User: The target is a protein from Eubacteriales, annotated as containing a dephospho-CoA kinase/protein folding accessory domain, and the binder is a nanobody.

Target sequence: MQGVERHKVRLLPHCEEWKEEFEEVKKQLKEIFGDNVNYIQHVGSTSISGIYAKPILDIAIVLKSFEDMNIEGMKKAGYDYCGTQNNKKNRYLFVLRGEGEISLRHIHCYESNNVDFYFVTRFRDFLNEHKEYAKEYSDLKISLAKQYPDDRNTYTDKKESFVRMIYQKIDSGKYKGDIIK

Starting nanobody: QVQLQESGGGLVQAGGSLRLSCAASGGTSRIYTMGWFRQAPGKEREFVAASVWILGKTYYADSVRGRFTISRDNAKNTVYLEMNSLKPEDTAVYYCAATATPGGNPPEPEDYDFWGQGTQVTVSS

Computed backbone of the complex, before any changes:
Amino acid sequence: MQGVERHKVRLLPHCEEWKEEFEEVKKQLKEIFGDNVNYIQHVGSTSISGIYAKPILDIAIVLKSFEDMNIEGMKKAGYDYCGTQNNKKNRYLFVLRGEGEISLRHIHCYESNNVDFYFVTRFRDFLNEHKEYAKEYSDLKISLAKQYPDDRNTYTDKKESFVRMIYQKIDSGKYKGDIIK
Amino acid sequence: QVQLQESGGGLVQAGGSLRLSCAASGGTSRIYTMGWFRQAPGKEREFVAASVWILGKTYYADSVRGRFTISRDNAKNTVYLEMNSLKPEDTAVYYCAATATPGGNPPEPEDYDFWGQGTQVTVSS
């Protein structure tokens, strides 16, 4: 991963090597967490072909139990353990950093009852199947990155209405991935 | 701002049935998860059931699985809890909860943004 400085916004065109890095990290995560793993998926904008993305690898992992979570194995692999997100005890973040506070990888850990995994994978799949919406998302991100290059929080907040619109499209039955049976 | 209104509580004999409903109104946000929690006197609030609309998934506490059924009318932003084979231990105040945030953990009360005032269910022996 090329990485992004902490709190900054920088976008690159889609890079095919991002999927290759995901597959390598997936193998590493399986070794670290072992039988505690339910799912490991490439998520976020780097998992959507043909669009601009922050060059940070986002991975969603669902664990059977957080009580058996191998935090020390992740630290030994070079990850910073960032604890719970927004004081929610059922999801954790690990970050791999390069030199100078550059973020390279975000590992989003979810408990088995957490549904974020299904929302993020449905969002990815929908945009990979609907190039017109993927382009709209890419153009929005490019515009926001120009306006807020040093304010990642505002950049993220301003994308929210687009994300909710996509979830409404999925909801209307227009997309039927692997939901329900 | 979203407001939740519960109804359908009351007194019922053991082995009987009740149907709770909770309607969400106000605000323009999509409600992604609606659920039920309950609190008996002197006990902590516990999860009962939840419905995650986009996934078509339902969640139940082990103590109610097979006896309670959660269903949702998306057109009305309303969730229902059909409670069958009621037992005295089901006596509690039942609270409706909802979130407009995609994702989360449906059994976790801190993942819900909006709460109803509660409705009393009393099951007599």

What is the site like?

Advisor: Target helices supply Val115, Tyr118, Phe119 and Tyr167, flanked by Asp116, Arg122 and Asp171. Nearby loops add Lys88, Lys89, Glu111, Asn113 and Asn114. Numbering is sequential along each chain, not by an antibody scheme. All structures and binding changes here are computed, not measured.

User: With the starting nanobody as the baseline, are G103R and E110Y together expected to enhance or reduce affinity?

Advisor: They are expected to reduce it greatly. Both CDR3 residues only graze the target, Gly103 near its Asp116 and Glu110 near its Lys88 and Lys89. The design has no reliable pose, and such faint contacts don't explain why.

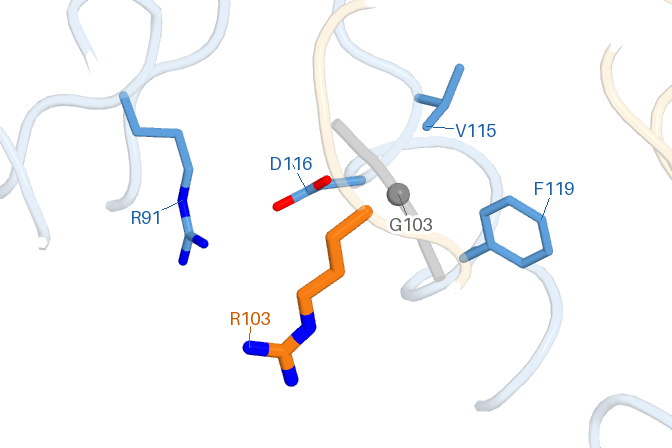
G103R by target Arg91, Val115, Asp116 and Phe119, with the old side chain gray, the new one orange and target residues blue. Here and below, any dashes link polar atoms that lie close in one sampled model; only those that persist from model to model count as bonds in the text.

User: Classify G104F with E108R as enhancing, reducing or neutral.

Advisor: Strongly affinity-reducing in the prediction, with no dependable pose. Gly104's backbone hydrogen-bonds to target Val115 and Asp116, a close approach that may leave no room for a ring. Reversing Glu108's charge also forfeits its salt bridge to target Lys89.

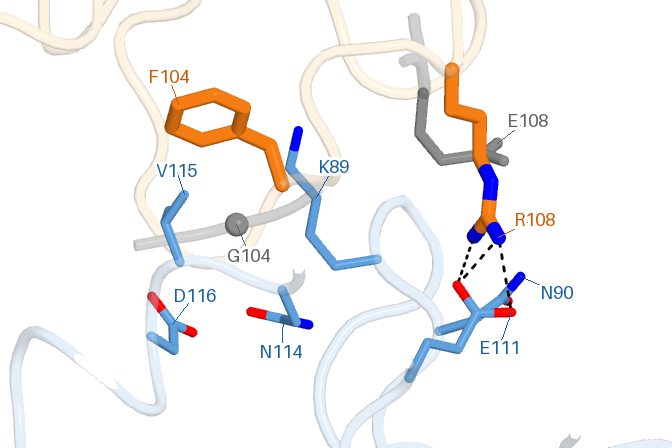
G104F and E108R by target Lys89, Glu111, Val115 and Asp116.

User: Evaluate R30K with G104D against the baseline.

Advisor: It probably binds far worse, and its placement is uncertain. Lysine keeps the charge that CDR1's Arg30 pairs with target Asp171, so I suspect the aspartate, which brings a negative charge near target Asp116.

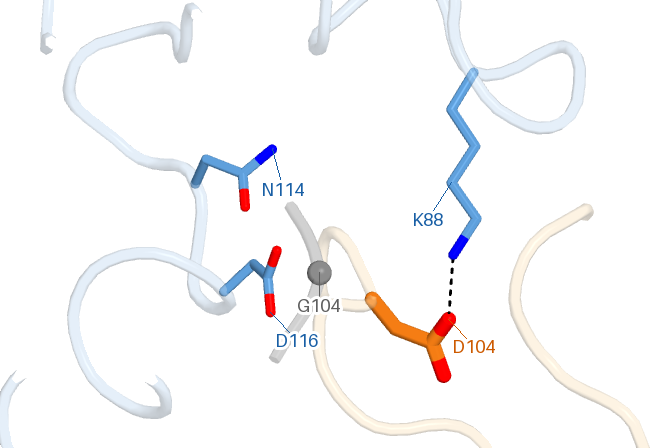
G104D by target Lys88, Asn114 and Asp116.

User: Is I54H with N105L better, worse or the same?

Advisor: Much worse, by prediction, with no trustworthy pose. Histidine is more polar than CDR2's Ile54, which rests on target Phe119, Tyr167 and Ile170. Leucine cannot make Asn105's hydrogen bond to target Glu111. Either could be responsible.

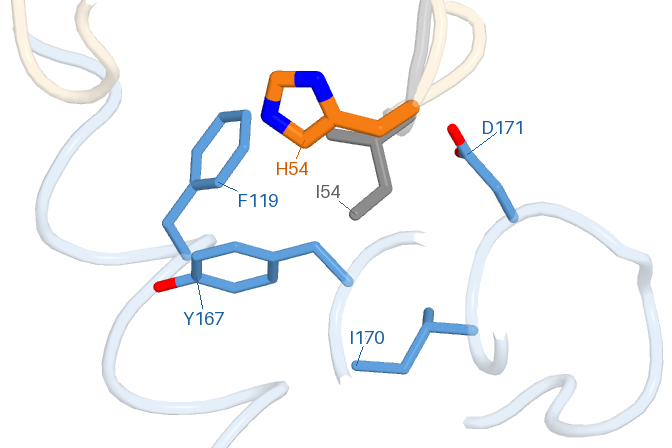
I54H overlaid on the baseline's pose, by target Phe119, Tyr167, Ile170 and Asp171.

User: What would you expect from T101I with D111N?

Advisor: Weaker binding, likely. Thr101 has no consistent contact, while the binder's Asp111 forms a salt bridge with target Lys88. Neutralizing it may be the cost, though the pose is too uncertain to tell.

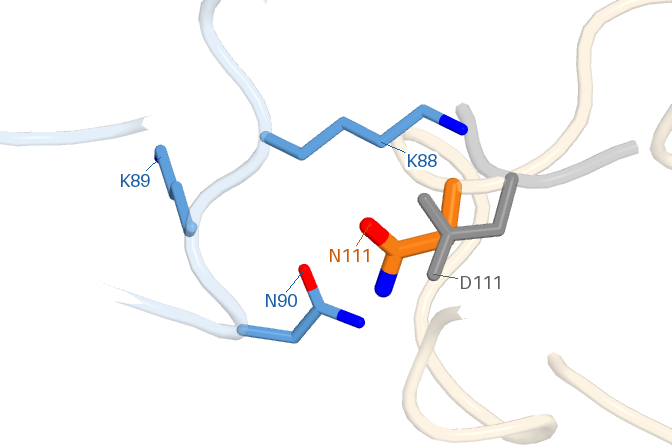
D111N by target Lys88, Lys89 and Asn90.

User: Should R30L with W53S raise or lower affinity?

Advisor: It is expected to raise it, and this becomes the baseline. Arg30's salt bridge to target Asp171 goes, but Leu30 lies against target Tyr167 and Gln168. Ser53 only brushes Asp171, where Trp53 packs, and the binder's framework Asn74 gains a hydrogen bond to that aspartate. Nonpolar packing and the new bond plausibly outweigh the lost charge pair.

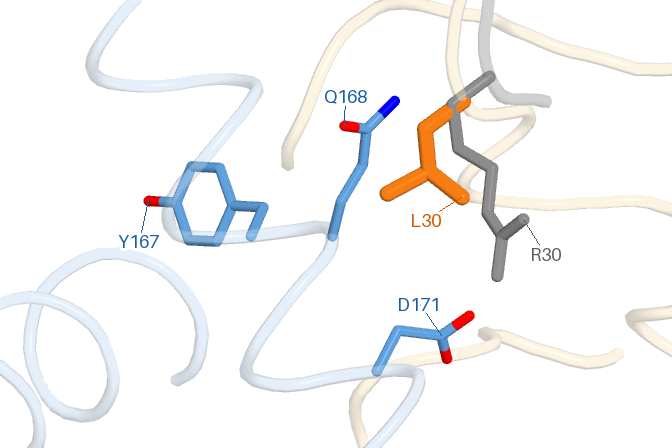
R30L by target Tyr167, Gln168 and Asp171.

User: How would you classify Y32F with N105Y?

Advisor: Sharply affinity-reducing, as modelled, without a credible pose. Tyr32 sits against target Phe119 and Tyr167, and phenylalanine keeps its ring but drops the hydroxyl. Tyrosine may be too bulky for Asn105's place among target Asn90, Glu111 and Asn113.

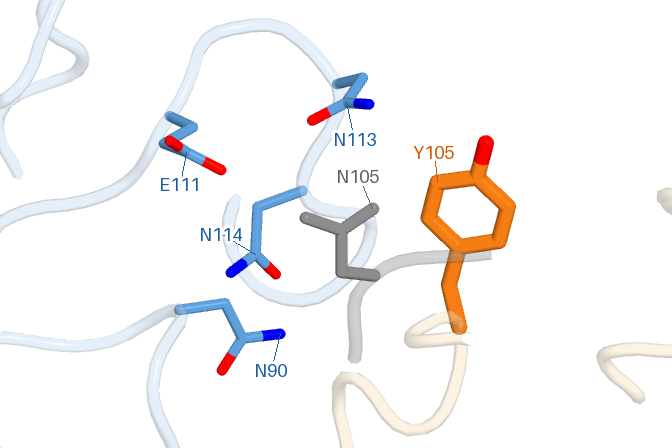
N105Y by target Asn90, Glu111, Asn113 and Asn114.

User: How does L30W with G104L compare with the baseline?

Advisor: It probably underperforms by a wide margin, and no clear pose emerges. Tryptophan could crowd Leu30's spot on target Tyr167 and Gln168. Leucine adds bulk where Gly104's backbone bonds to target Asn114, Val115 and Asp116.

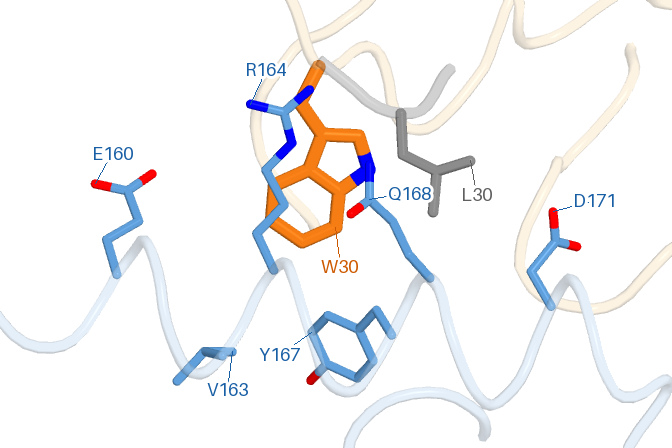
L30W by target Arg164, Tyr167, Gln168 and Asp171.

User: Is I54Y with P102W better, worse or unchanged?

Advisor: Far worse, the prediction says. Tyr54 keeps Ile54's packing and adds a backbone hydrogen bond to target Arg122. Trp102 extends Pro102's contact with target Phe119 to Asp116, Val120 and Tyr167. Yet the binder's Leu30 leaves Tyr167 and its Asp111 loses target Lys88, so the large rings may gain contacts at their neighbours' expense.

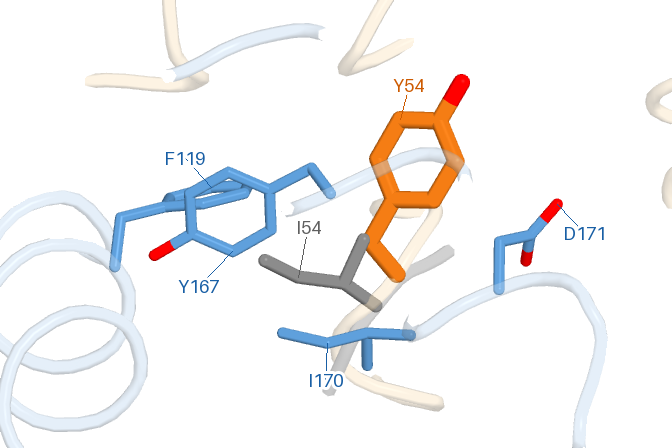
I54Y by target Phe119, Tyr167, Ile170 and Asp171.

User: What should happen with Y32T and L55Y?

Advisor: Expect weaker binding. Thr32 keeps target Phe119 but loses Tyr167. Leu55 touches target Val115, Tyr118, Phe119 and Arg122, whereas Tyr55 meets only Tyr118. The pose shifts and the binder's Pro102 leaves Phe119, suggesting a poorer fit on the aromatic patch.

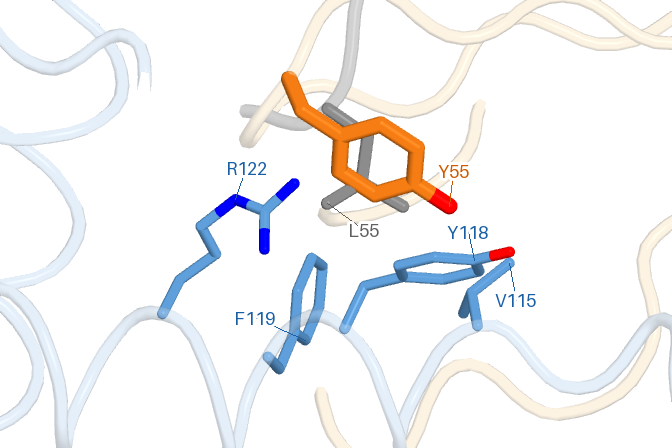
L55Y by target Val115, Tyr118, Phe119 and Arg122.

User: Are G103E and P107D expected to enhance or reduce affinity?

Advisor: To reduce it heavily, with no convincing pose predicted. Gly103 skims target Asp116 and Pro107 skims target Asn113. Glutamate may be repelled by Asp116, and losing the proline may loosen CDR3.

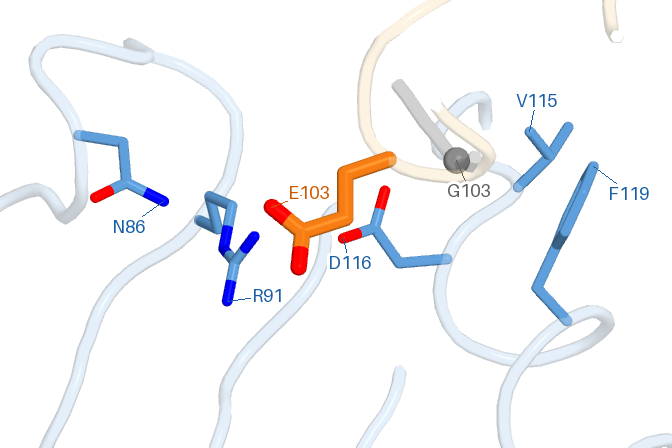
G103E overlaid on the baseline's pose, by target Arg91, Val115, Asp116 and Phe119.

User: Classify G104R with D111E.

Advisor: Predicted to be strongly affinity-reducing, with the pose unresolved. Glutamate keeps the charge of the binder's Asp111 but may meet target Lys88 and Asn90 differently. Aromatic, acidic, aliphatic and basic replacements for Gly104 all fare badly, suggesting that its backbone bonds need glycine, though each comes with a second swap.

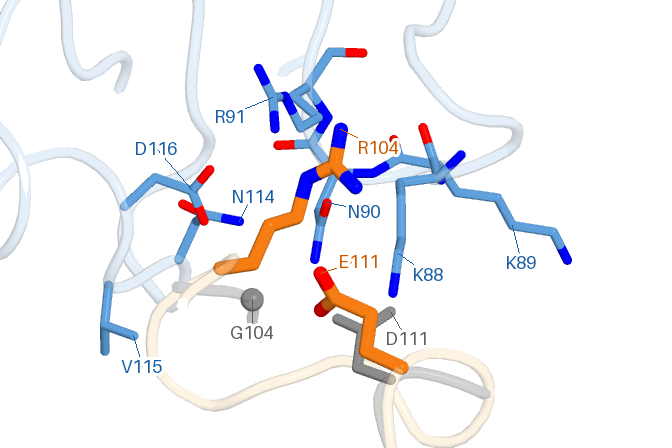
G104R and D111E overlaid on the baseline's pose, by target Lys88, Asn90, Val115 and Asp116.

User: Evaluate K57L with G103R.

Advisor: It probably outperforms the baseline, and so replaces it. Leu57 keeps Lys57's contact with target Tyr118, presumably suiting the ring better. Arg103 packs against target Asp116, which glycine hardly reaches, despite a like charge nearby in target Arg91. The binder's Leu55 and Asn105 gain hydrogen bonds to target Arg122 and Asn114, respectively. The first design's loss may therefore stem from E110Y, though the backgrounds differ.

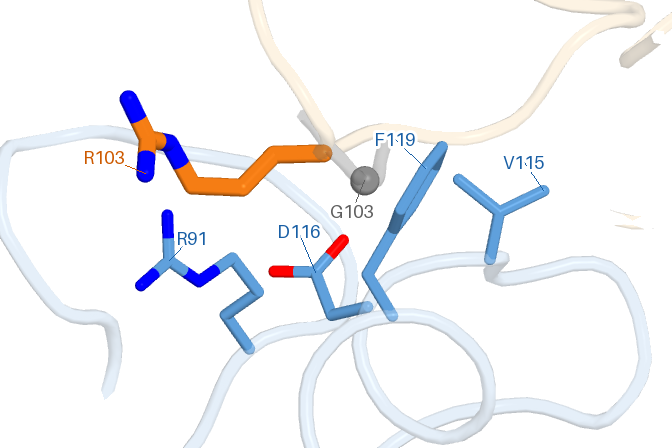
G103R by target Arg91, Val115, Asp116 and Phe119.

User: Is Y32F with S53R better, worse or the same?

Advisor: Predicted to be much worse, with no reliable placement. Ser53 only grazes target Ser172, so its contacts explain little. Tyr32, on target Phe119 and Tyr167, loses its hydroxyl in two poor designs, hinting that the group matters without proving it.

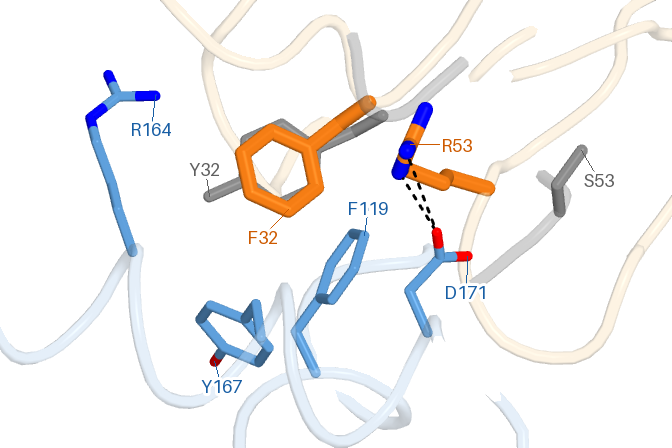
Y32F and S53R by target Phe119, Arg164, Tyr167 and Asp171.

User: What would you expect from V52L with P102R?

Advisor: Much weaker binding, likely, and the pose is in doubt. Val52 and Pro102 both rest on target Phe119, with Pro102 also on Tyr167. Larger side chains may overfill that space, as Trp102 seems to.

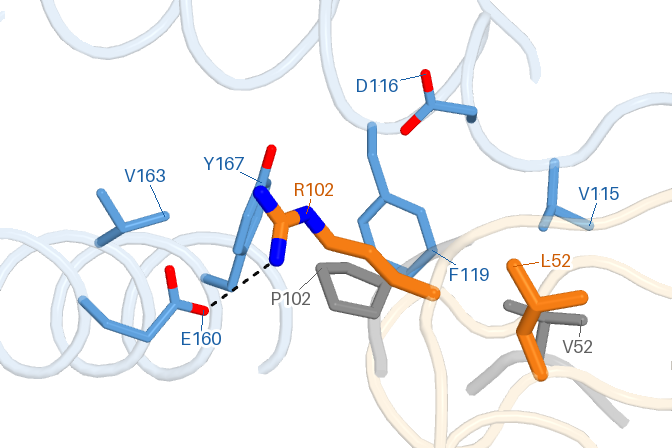
P102R and V52L by target Val115, Asp116, Phe119 and Tyr167.

User: Should S53Y with N105D enhance or reduce affinity?

Advisor: A large reduction is expected, with no firm pose. Tyrosine adds bulk at the lightly engaged Ser53. Asn105 hydrogen-bonds to target Asn114, and aspartate removes its side-chain donor while placing a negative charge near target Glu111. Like leucine and tyrosine, it may fail to mimic the amide.

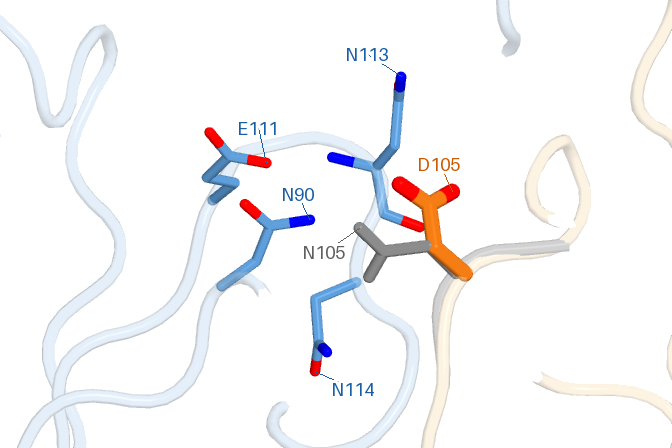
N105D overlaid on the baseline's pose, by target Asn90, Glu111, Asn113 and Asn114.

User: How would you classify I54V with L55V?

Advisor: Affinity-enhancing by prediction, making it the new baseline. Val54 keeps Ile54's packing on target Phe119, Tyr167 and Ile170, adds Asp171, and makes backbone hydrogen bonds to Arg122 and Asp171. Val55 stays on target Tyr118 and Phe119 but gives up Leu55's contacts with Arg122. The binder's Val52 also gains target Val115, so shorter side chains may let CDR2 settle closer.

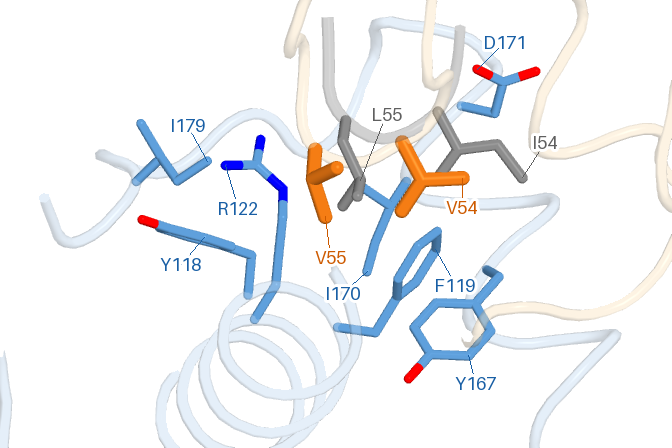
I54V and L55V by target Tyr118, Phe119, Arg122, Tyr167, Ile170 and Asp171.

User: Which design is best overall?

Advisor: That last one, carrying R30L, W53S, I54V, L55V, K57L and G103R. It is predicted to bind far better than the start, with a confidently modelled interface.

Final sequence: QVQLQESGGGLVQAGGSLRLSCAASGGTSLIYTMGWFRQAPGKEREFVAASVSVVGLTYYADSVRGRFTISRDNAKNTVYLEMNSLKPEDTAVYYCAATATPRGNPPEPEDYDFWGQGTQVTVSS

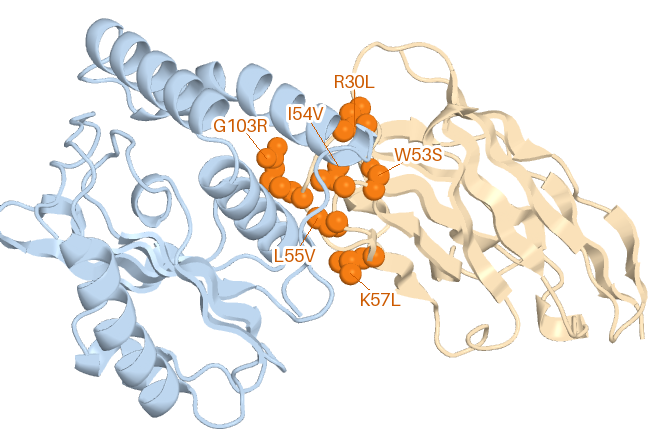
The final complex, with the target pale blue, the binder pale orange and side chains that differ from the start as orange spheres.

User: What does this target want from a binder?

Advisor: The predictions favor compact nonpolar side chains over the target's Val115, Tyr118, Phe119 and Tyr167: the binder's Leu30, Val52, Val54, Val55, Leu57 and Pro102, alongside Tyr32's ring. They favor a small serine at binder position 53, with Asn74 hydrogen-bonding to target Asp171.

In CDR3, they favor Gly104 for backbone bonds to target Asn114, Val115 and Asp116, Asn105's amide by target Glu111, and arginine over glutamate at 103. The starting salt bridges appear dispensable, since the final interface lacks them.

They argue against replacing the binder's Tyr32, Gly104 or Asn105, and against added bulk at 52, 54, 55 or 102. Because every swap comes paired, these preferences for individual positions remain inferences.